Mutating a nanobody against a sigma-70 region 2 domain

The target, from a Verrucomicrobiota protein containing an RNA polymerase sigma-70 region 2 domain: MREGDANADSERMQVLLRRFEIPLLQFATRITSDRDRARDVVQKTFVKFQNNGAFQNPEPAAWLFTVCRNGALNVCRKDFLSWCGKRRR

The starting binder, a nanobody of 114 residues: QVQLVESGGGLVQAEGSLRLSCLVSGDYIVILTMGWYRQAPGKQREFVARILLNGRINYADSVRGRFTISKDNSKKTLYLQMGSLQPEDTAVYYCRLIYTGTYWGQGTQVTVSS

Backbone model:
């Protein structure tokens, strides 16, 4: 097993994380109204990115935000009414 | 500010076992990779094992079958269980973490006597 292949994937993920981690967290927090749940959503978004080989996607930012949005909405459905009824300012 | 503190190193006889720990502290959201590297005297630092964000694990060929990497998220701790230790495993072992930047611990000495 070659370290170079794993490092290349890690470097690409690191660039995306550096660029999008905070925007994704802010975005998810607006939906969930719960920063801790939003952090979990962001982590799961990157896990899905790594699992699906989404590096081949020509628009990785659009993919990340779409998956993050869907994840945040799913959290709201599981906890219906307690979190997502609050308006974000 | 992420900080890594290794522990568990020491002196052990050949064929022995040792468990290293790496405590991860600080503020972070997504840790991409956690792993172990080692550096023997006069040699370059080399990869030992890593766990990717999605749970995939990679081992260097020289340790596969003898070492096991694992983590405990509730304790924010990364482990390296080292078995069937040989004198050539003698090195300073470093914890490495990939977040928005790359972070290294200060290292823990492992010495395997024959």
């Amino acid at each position: 097993m070659r370290e170079g292949d794993a490092n290349a994937d890690s470097e690409r993920m690191q660039v995306l994380l550096r660029r999008f981690e905070i925007p994704l967290l802010q975005f998810a927090t607006r939906i969930t109204s719960d920063r801790d749940r939003a952090r979990d959503v962001v982590q799961k978004t990157f896990v899905k990115f790594q699992n699906n080989g989404a590096f081949q996607n020509p628009e990785p930012a659009a993919w990340l935000f779409t998956v993050c949005r869907n994840g945040a909405l799913n959290v709201c459905r599981k906890d219906f009414l307690s979190w997502c009824g609050k308006r974000r300012r | 500010q992420v900080q890594l503190v290794e522990s568990g190193g020491g002196l052990v006889q050949a064929e022995g076992s040792l468990r290293l720990s790496c405590l991860v502290s600080g503020d972070y959201i997504v840790i991409l990779t956690m792993g172990w590297y080692r550096q023997a005297p006069g040699k370059q630092r080399e990869f030992v094992a890593r766990i990717l964000l999605n749970g995939r694990i990679n081992y260097a060929d020289s340790v596969r079958g003898r070492f096991t990497i694992s983590k405990d998220n509730s304790k924010k701790t990364l482990y390296l269980q080292m078995g069937s230790l040989q004198p050539e495993d003698t090195a300073v072992y470093y914890c490495r973490l990939i977040y928005t930047g790359t972070y290294w611990g200060q290292g823990t000495q492992v010495t395997v006597s024959s």

The site is largely helical. The binder's CDR1 loop lies against a hydrophobic surface that includes target Leu17, Leu25, Val42 and Phe46, with charged Glu21 and Arg39 alongside. CDR2 reaches target Phe46, Val47, Gln50 and Asn51, while CDR3 meets target Gln14, Leu17, Arg18 and Glu21. Numbering runs sequentially along each chain and follows no antibody scheme. Every structure and outcome here is a computed prediction, and none comes from an experiment.

1. Q: What is the predicted binding outcome of changing binder Val30 to Trp and Arg96 to Ala? A: A large reduction. Val30 in CDR1 nestles among target Leu17, Val42, Gln43 and Phe46 and makes a backbone hydrogen bond to Glu21, while Arg96 in CDR3 only grazes target Asn7. The variant cannot be placed reliably on the target. Tryptophan may be too bulky for the valine's space, but the two mutations cannot be judged separately. Neither is kept.

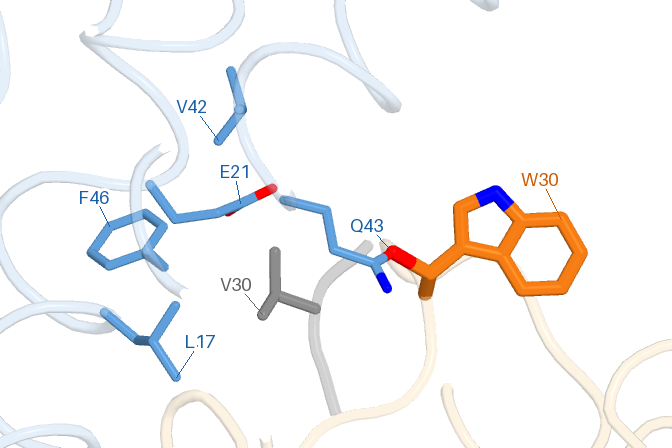
Binder Val30 to Trp, with the old side chain gray, the new one orange, and target Leu17, Glu21, Val42, Gln43 and Phe46 blue. Each close-up shows one of several predicted models, with close polar atoms joined by dashes; some don't hold up in repeat predictions, and the text doesn't count them.

2. Q: Does Ile29 to Glu reduce the binder's predicted affinity for the target? A: Yes, it reduces it. In CDR1, Ile29 rests against target Glu21, Leu25 and Arg39. Glutamate forms a salt bridge with Arg39 but gives up Leu25. Binder Arg50 gains a bridge to target Glu3, yet binder Tyr28 loses its backbone hydrogen bond to Arg39, and binder Val30 leaves target Val42 and Phe46. The new charge pairs apparently do not repay the lost packing, and Ile29 stays.

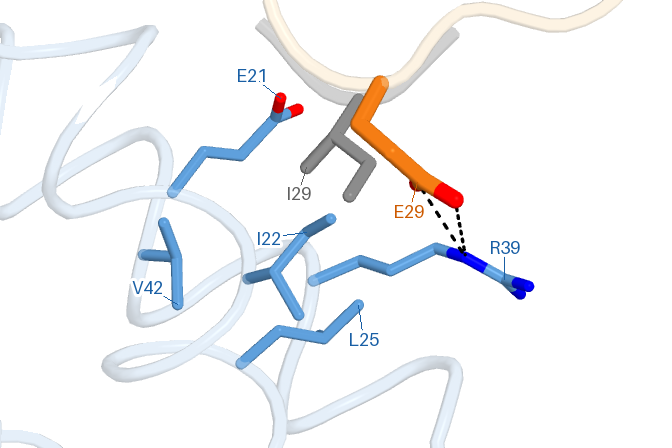
Binder Ile29 to Glu, beside target Glu21, Ile22, Leu25, Arg39 and Val42.

3. Q: Were the binder to carry Leu52 to Asn, how would it fare against the best design so far? A: Likely on par. Leu52 in CDR2 only brushes target Gln50, and asparagine finds no lasting partner, so there seems to be little to lose here in this pose. A salt bridge from binder Arg50 to target Glu3 appears without evident benefit. The mutation is not carried forward.

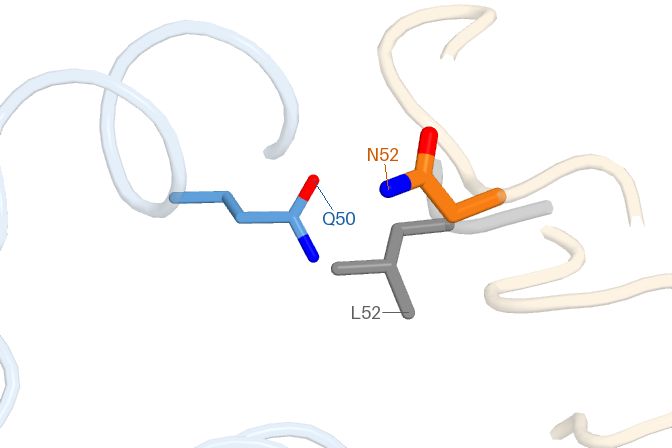
Binder Leu52 to Asn, near target Gln50.

4. Q: What does binder Asn54 to Tyr do to predicted binding? A: It weakens it. Asn54 in CDR2 lies against target Gln50, makes a backbone hydrogen bond to it, and also hydrogen bonds to Asn51. Tyrosine leans on target Val47 and Asn51 but makes neither bond. This patch of amides seems to prefer a small polar partner to a broad ring, and Asn54 remains.

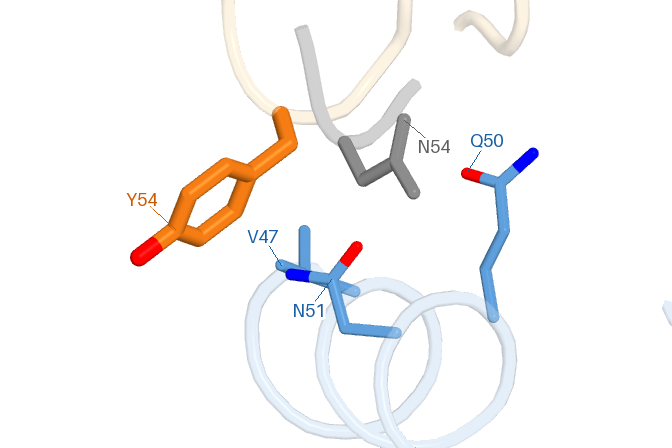
Binder Asn54 to Tyr, with target Val47, Gln50 and Asn51.

5. Q: Does Thr100 to Asp lower the binder's computed affinity? A: Yes, it lowers it. Thr100 in CDR3 sits against target Leu17 and Arg18, with backbone hydrogen bonds to Gln14 and Arg18. Aspartate keeps only the bond to Arg18, and binder Tyr99 loses its own backbone bond to Gln14. An acid beside arginine looks attractive, but no salt bridge forms, and a carboxylate is probably a poor neighbor for leucine. Thr100 is retained.

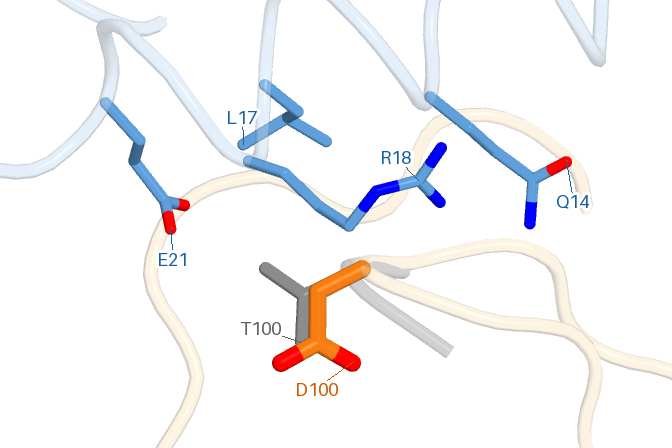
Binder Thr100 to Asp, with target Gln14, Leu17, Arg18 and Glu21.

6. Q: How would a binder carrying Thr100 to Glu compare with the best design so far? A: Likely far worse. Glutamate reaches one carbon farther than aspartate, but where threonine fits against target Leu17 and Arg18, this variant yields no dependable binding arrangement. With no new contacts to inspect, we can only infer that a long, charged side chain suits the spot poorly. It is set aside.

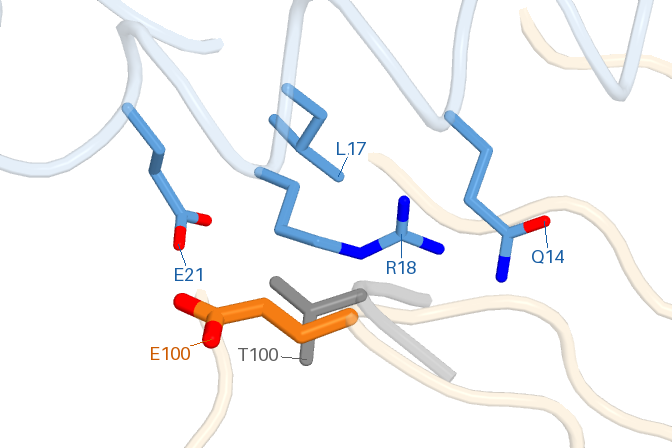
Binder Thr100 to Glu, overlaid on the earlier pose, with target Gln14, Leu17, Arg18 and Glu21.

7. Q: What is the expected effect on binding of changing binder Val30 to Gly? A: A large reduction. Glycine removes the side chain that touches target Leu17, Val42, Gln43 and Phe46, and the binder's position becomes uncertain. An unfilled hollow and a more flexible loop are both plausible causes. This single mutation shows the value of Val30 more directly than trial 1 does, and valine stays.

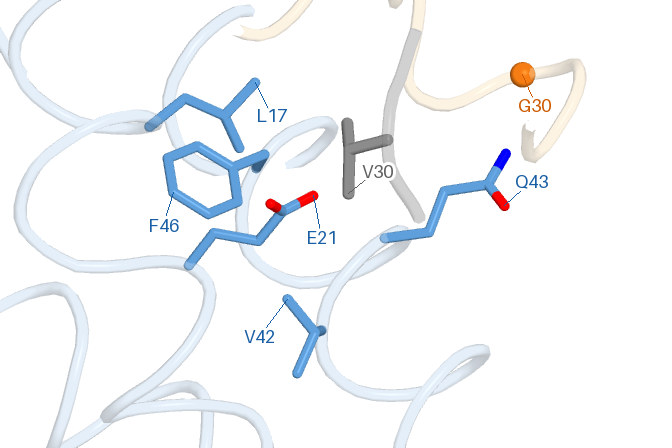
Binder Val30 to Gly, overlaid on the earlier pose, among target Leu17, Glu21, Val42, Gln43 and Phe46.

8. Q: Does Asp27 to Leu reduce the binder's modelled affinity? A: Yes, sharply. Asp27 in CDR1 makes only glancing contact with target Arg39, yet the leucine variant has no trustworthy placement. So slight a contact does not explain so large a loss. A hydrophobic side chain might disturb the loop's shape. The mutation is dropped.

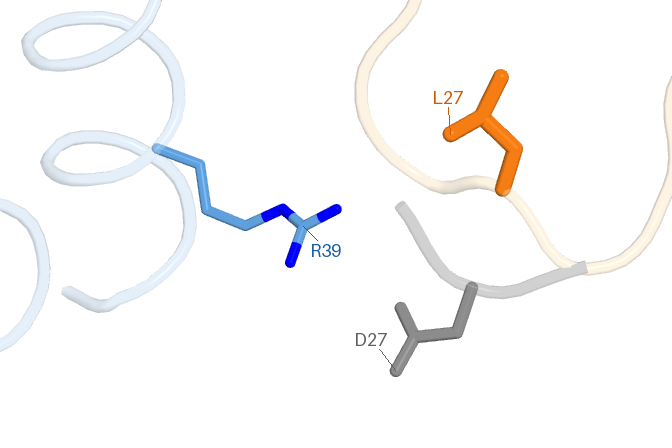
Binder Asp27 to Leu, overlaid on the earlier pose, near target Arg39.

9. Q: Were the binder to carry Asp27 to Ser, how would it fare? A: Likely level with the best design so far. Serine gives up the faint contact with target Arg39 and makes no steady one of its own. Read alongside leucine, this suggests that the negative charge is dispensable provided the residue is small and polar. The starting design is still the reference.

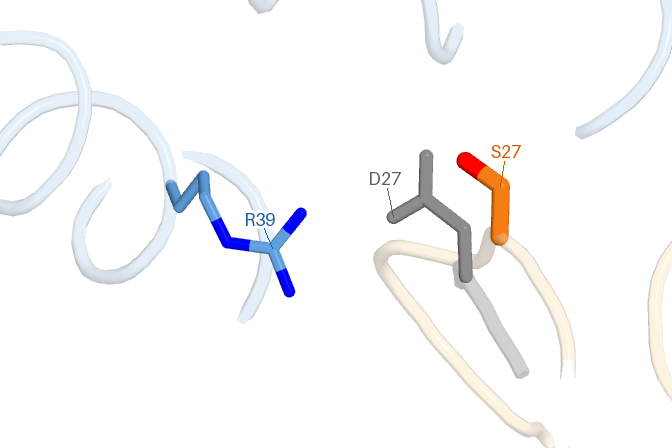
Binder Asp27 to Ser, near target Arg39.

10. Q: What is the predicted binding outcome of binder Tyr99 to Arg? A: An improvement. Tyr99 in CDR3 rests on target Glu21, hydrogen bonds to it, and makes a backbone bond to Gln14. Arginine trades these for a salt bridge with Glu21, and a full positive charge probably suits that carboxylate better than a hydroxyl does. Binder Arg50 also pairs with target Glu3, though that accompanies no gain in trials 2 and 3. Arg99 is carried forward.

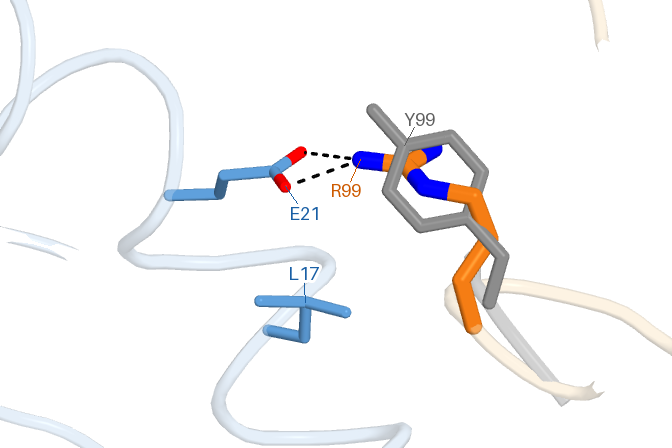
Binder Tyr99 to Arg, with target Leu17 and Glu21.

11. Q: Does Leu53 to His reduce the predicted affinity of this updated binder? A: Yes, greatly. Leu53 in CDR2 covers target Phe46 and Val47, and with histidine no convincing complex emerges. Both partners are hydrophobic, so a flat, polar imidazole probably matches them less well than leucine's branched hydrocarbon. Leu53 stays.

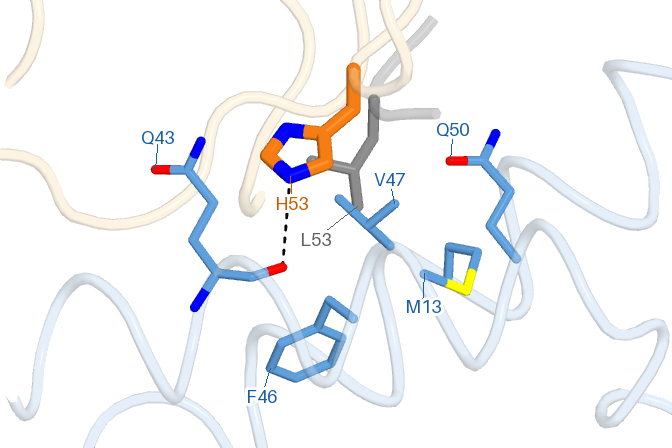
Binder Leu53 to His, with target Met13, Gln43, Phe46, Val47 and Gln50.

12. Q: With both Asn54 to Phe and Arg99 to Tyr, how would the binder compare with the best design so far? A: Likely far worse. Phenylalanine still touches target Gln50 but loses the hydrogen bonds to it and to Asn51. Tyrosine replaces the salt bridge to target Glu21 with a hydrogen bond and packing. Binder Leu53 gains contact with Gln50, while binder Asp27 loses a bridge it now makes to target Arg39. Trials 4 and 10 suggest that both mutations cost something, in unknown shares. Neither is kept.

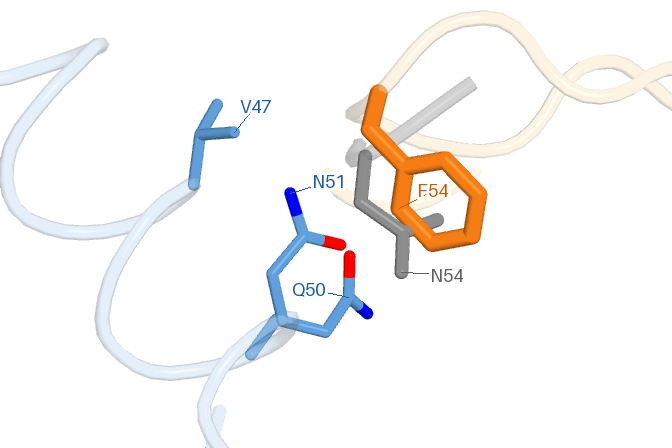
Binder Asn54 to Phe, with target Val47, Gln50 and Asn51.

13. Q: What happens to computed binding with binder Thr100 to Ser? A: A large reduction. Threonine presses against target Leu17 and Arg18, whereas serine merely skims Gln14 and Arg18. Serine keeps the hydroxyl and lacks only a methyl group, which points to that methyl as a source of packing or local rigidity. Both acids tried here also lack threonine's branching next to the backbone. Thr100 remains.

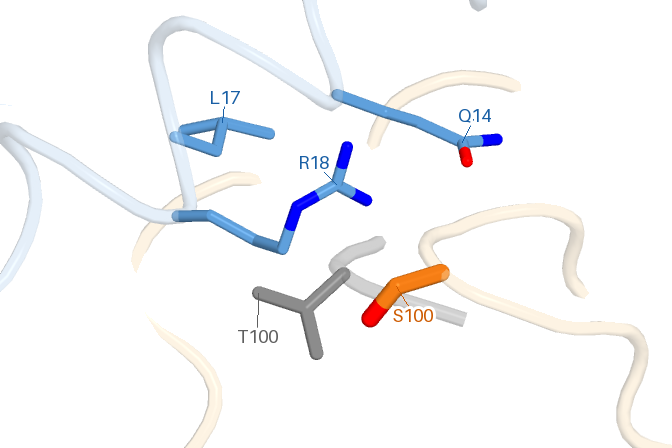
Binder Thr100 to Ser, with target Gln14, Leu17 and Arg18.

14. Q: Do Ile29 to His and Thr33 to Ser together reduce the binder's predicted affinity? A: No, they raise it. His29 keeps isoleucine's contacts with target Glu21 and Leu25, leaves Val42, and swaps packing against Arg39 for a hydrogen bond. Also in CDR1, Thr33 hardly reaches target Ser10, whereas Ser33 touches and hydrogen bonds to target Asp9. The whole binder shifts: its Leu32 meets Asp9, its Leu52 meets target Asp5, and its Arg50 moves its salt bridge from target Glu3 to Asp9. Binder Asp27 and Tyr28 lose their bonds to Arg39. The new hold around Asp9 plausibly outweighs those losses, though neither mutation can be credited alone. Both are carried forward.

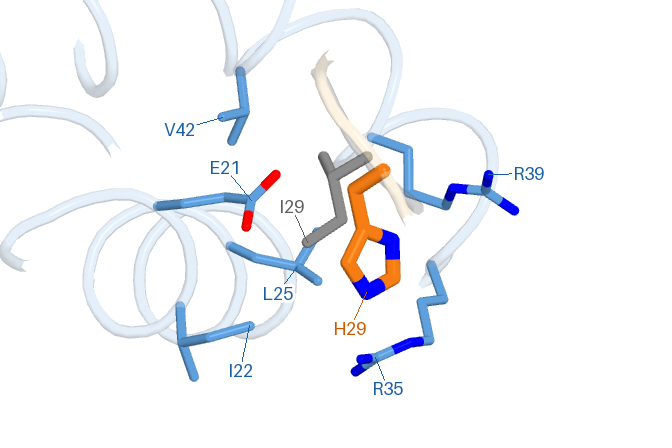
Binder Ile29 to His, with target Glu21, Ile22, Leu25, Arg35, Arg39 and Val42.

15. Q: Were the binder to carry Ser33 to Thr and Asn54 to Arg, how would it fare? A: Likely far worse than the best design so far. Arg54 preserves the hydrogen bond to target Asn51 and adds packing there, but Thr33 loses serine's hold on target Asp9. Binder Leu32 and Arg50 also part from Asp9, and binder Leu52 from target Asp5. The pattern casts suspicion on position 33, although arginine may contribute. Both mutations are discarded.

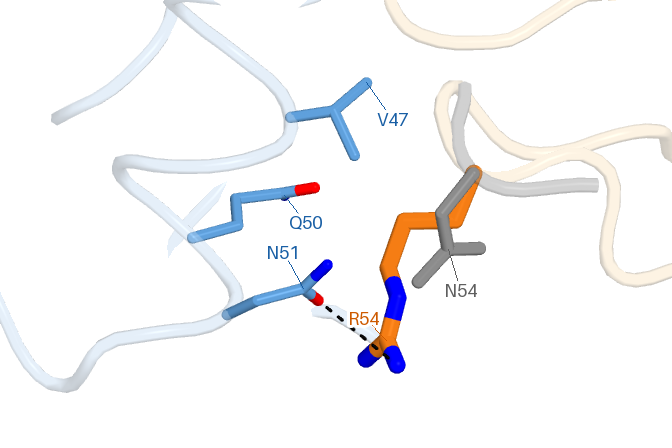
Binder Asn54 to Arg, with target Val47, Gln50 and Asn51.

16. Q: What is the modelled binding outcome of binder Ile98 to Pro with Thr100 to Ile? A: A large reduction. Ile98 lies against target Asp9 and Gln14, and Thr100 against target Leu17 and Arg18. The variant has no reliable docked position. Proline may distort CDR3, and isoleucine, though branched like threonine, is larger and lacks its hydroxyl. Either could be responsible, and neither is kept.

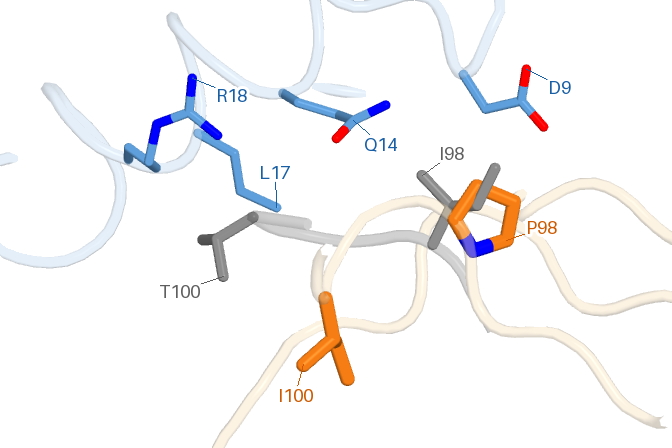
Binder Ile98 to Pro and Thr100 to Ile, overlaid on the earlier pose, with target Asp9, Gln14, Leu17 and Arg18.

17. Q: Does Arg96 to His reduce the binder's expected affinity? A: Yes, it reduces it. Arg96, marginal at the start, now forms a salt bridge with target Asp9. Histidine, shorter and mostly neutral, makes no stable contact. Binder Val30 regains target Val42, but binder Leu32 leaves Asp9, and binder Ser33 and His29 lose their hydrogen bonds to target Asp9 and Arg39, respectively. The bridge seems to steady the wider interface, and Arg96 stays.

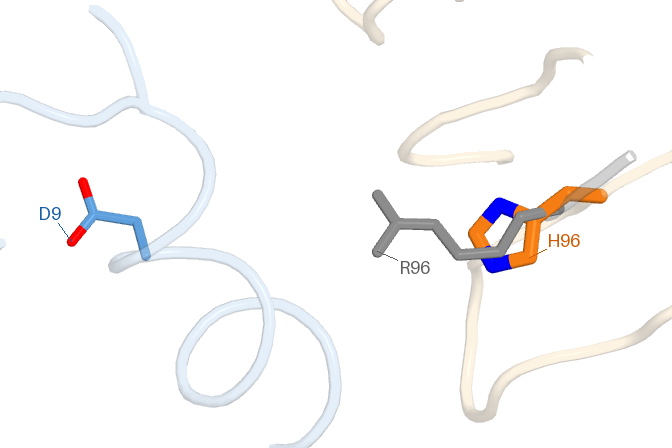
Binder Arg96 to His, near target Asp9.

The best design overall comes from trial 14. It carries Ile29 to His, Thr33 to Ser and Tyr99 to Arg, has a confidently modelled interface, and is predicted to bind far better than the start.

Its sequence: QVQLVESGGGLVQAEGSLRLSCLVSGDYHVILSMGWYRQAPGKQREFVARILLNGRINYADSVRGRFTISKDNSKKTLYLQMGSLQPEDTAVYYCRLIRTGTYWGQGTQVTVSS

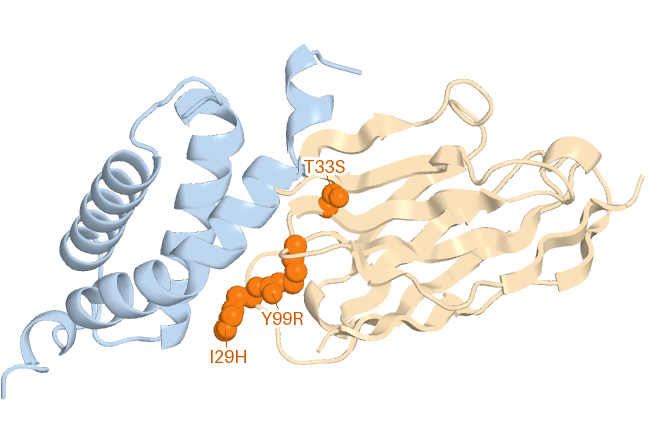
The final complex, with the target pale blue, the binder pale orange, and side chains that differ from the start as orange spheres.

What does this target want from a binder? The predictions favor hydrophobic side chains of fitting size at the center: binder Val30 against target Leu17 and Gln43, binder Leu32 against target Met13 and Leu17, and binder Leu53 against target Phe46 and Val47. Beside target Leu17 and Arg18, they prefer binder Thr100 to every replacement tried.

Around that center, they favor positive and polar partners for the target's acids. Binder Arg99 pairs with target Glu21; binder Arg50, Arg96 and Ser33 gather around target Asp9; and binder Arg56 and Asn58 meet target Asp5. The roles of Leu32, Arg50, Arg56 and Asn58 rest on modelled contacts alone. His29, favored together with Ser33, hydrogen bonds to target Arg39 while still covering Leu25, and binder Asn54 offers a small amide to target Asn51.

The predictions argue against stripping the side chain from binder position 30, or placing histidine at 53 or 96, an aromatic ring at 54, leucine at 27, or an acid at 29 or 100. They favor a new charge pair when the hydrophobic packing around it survives.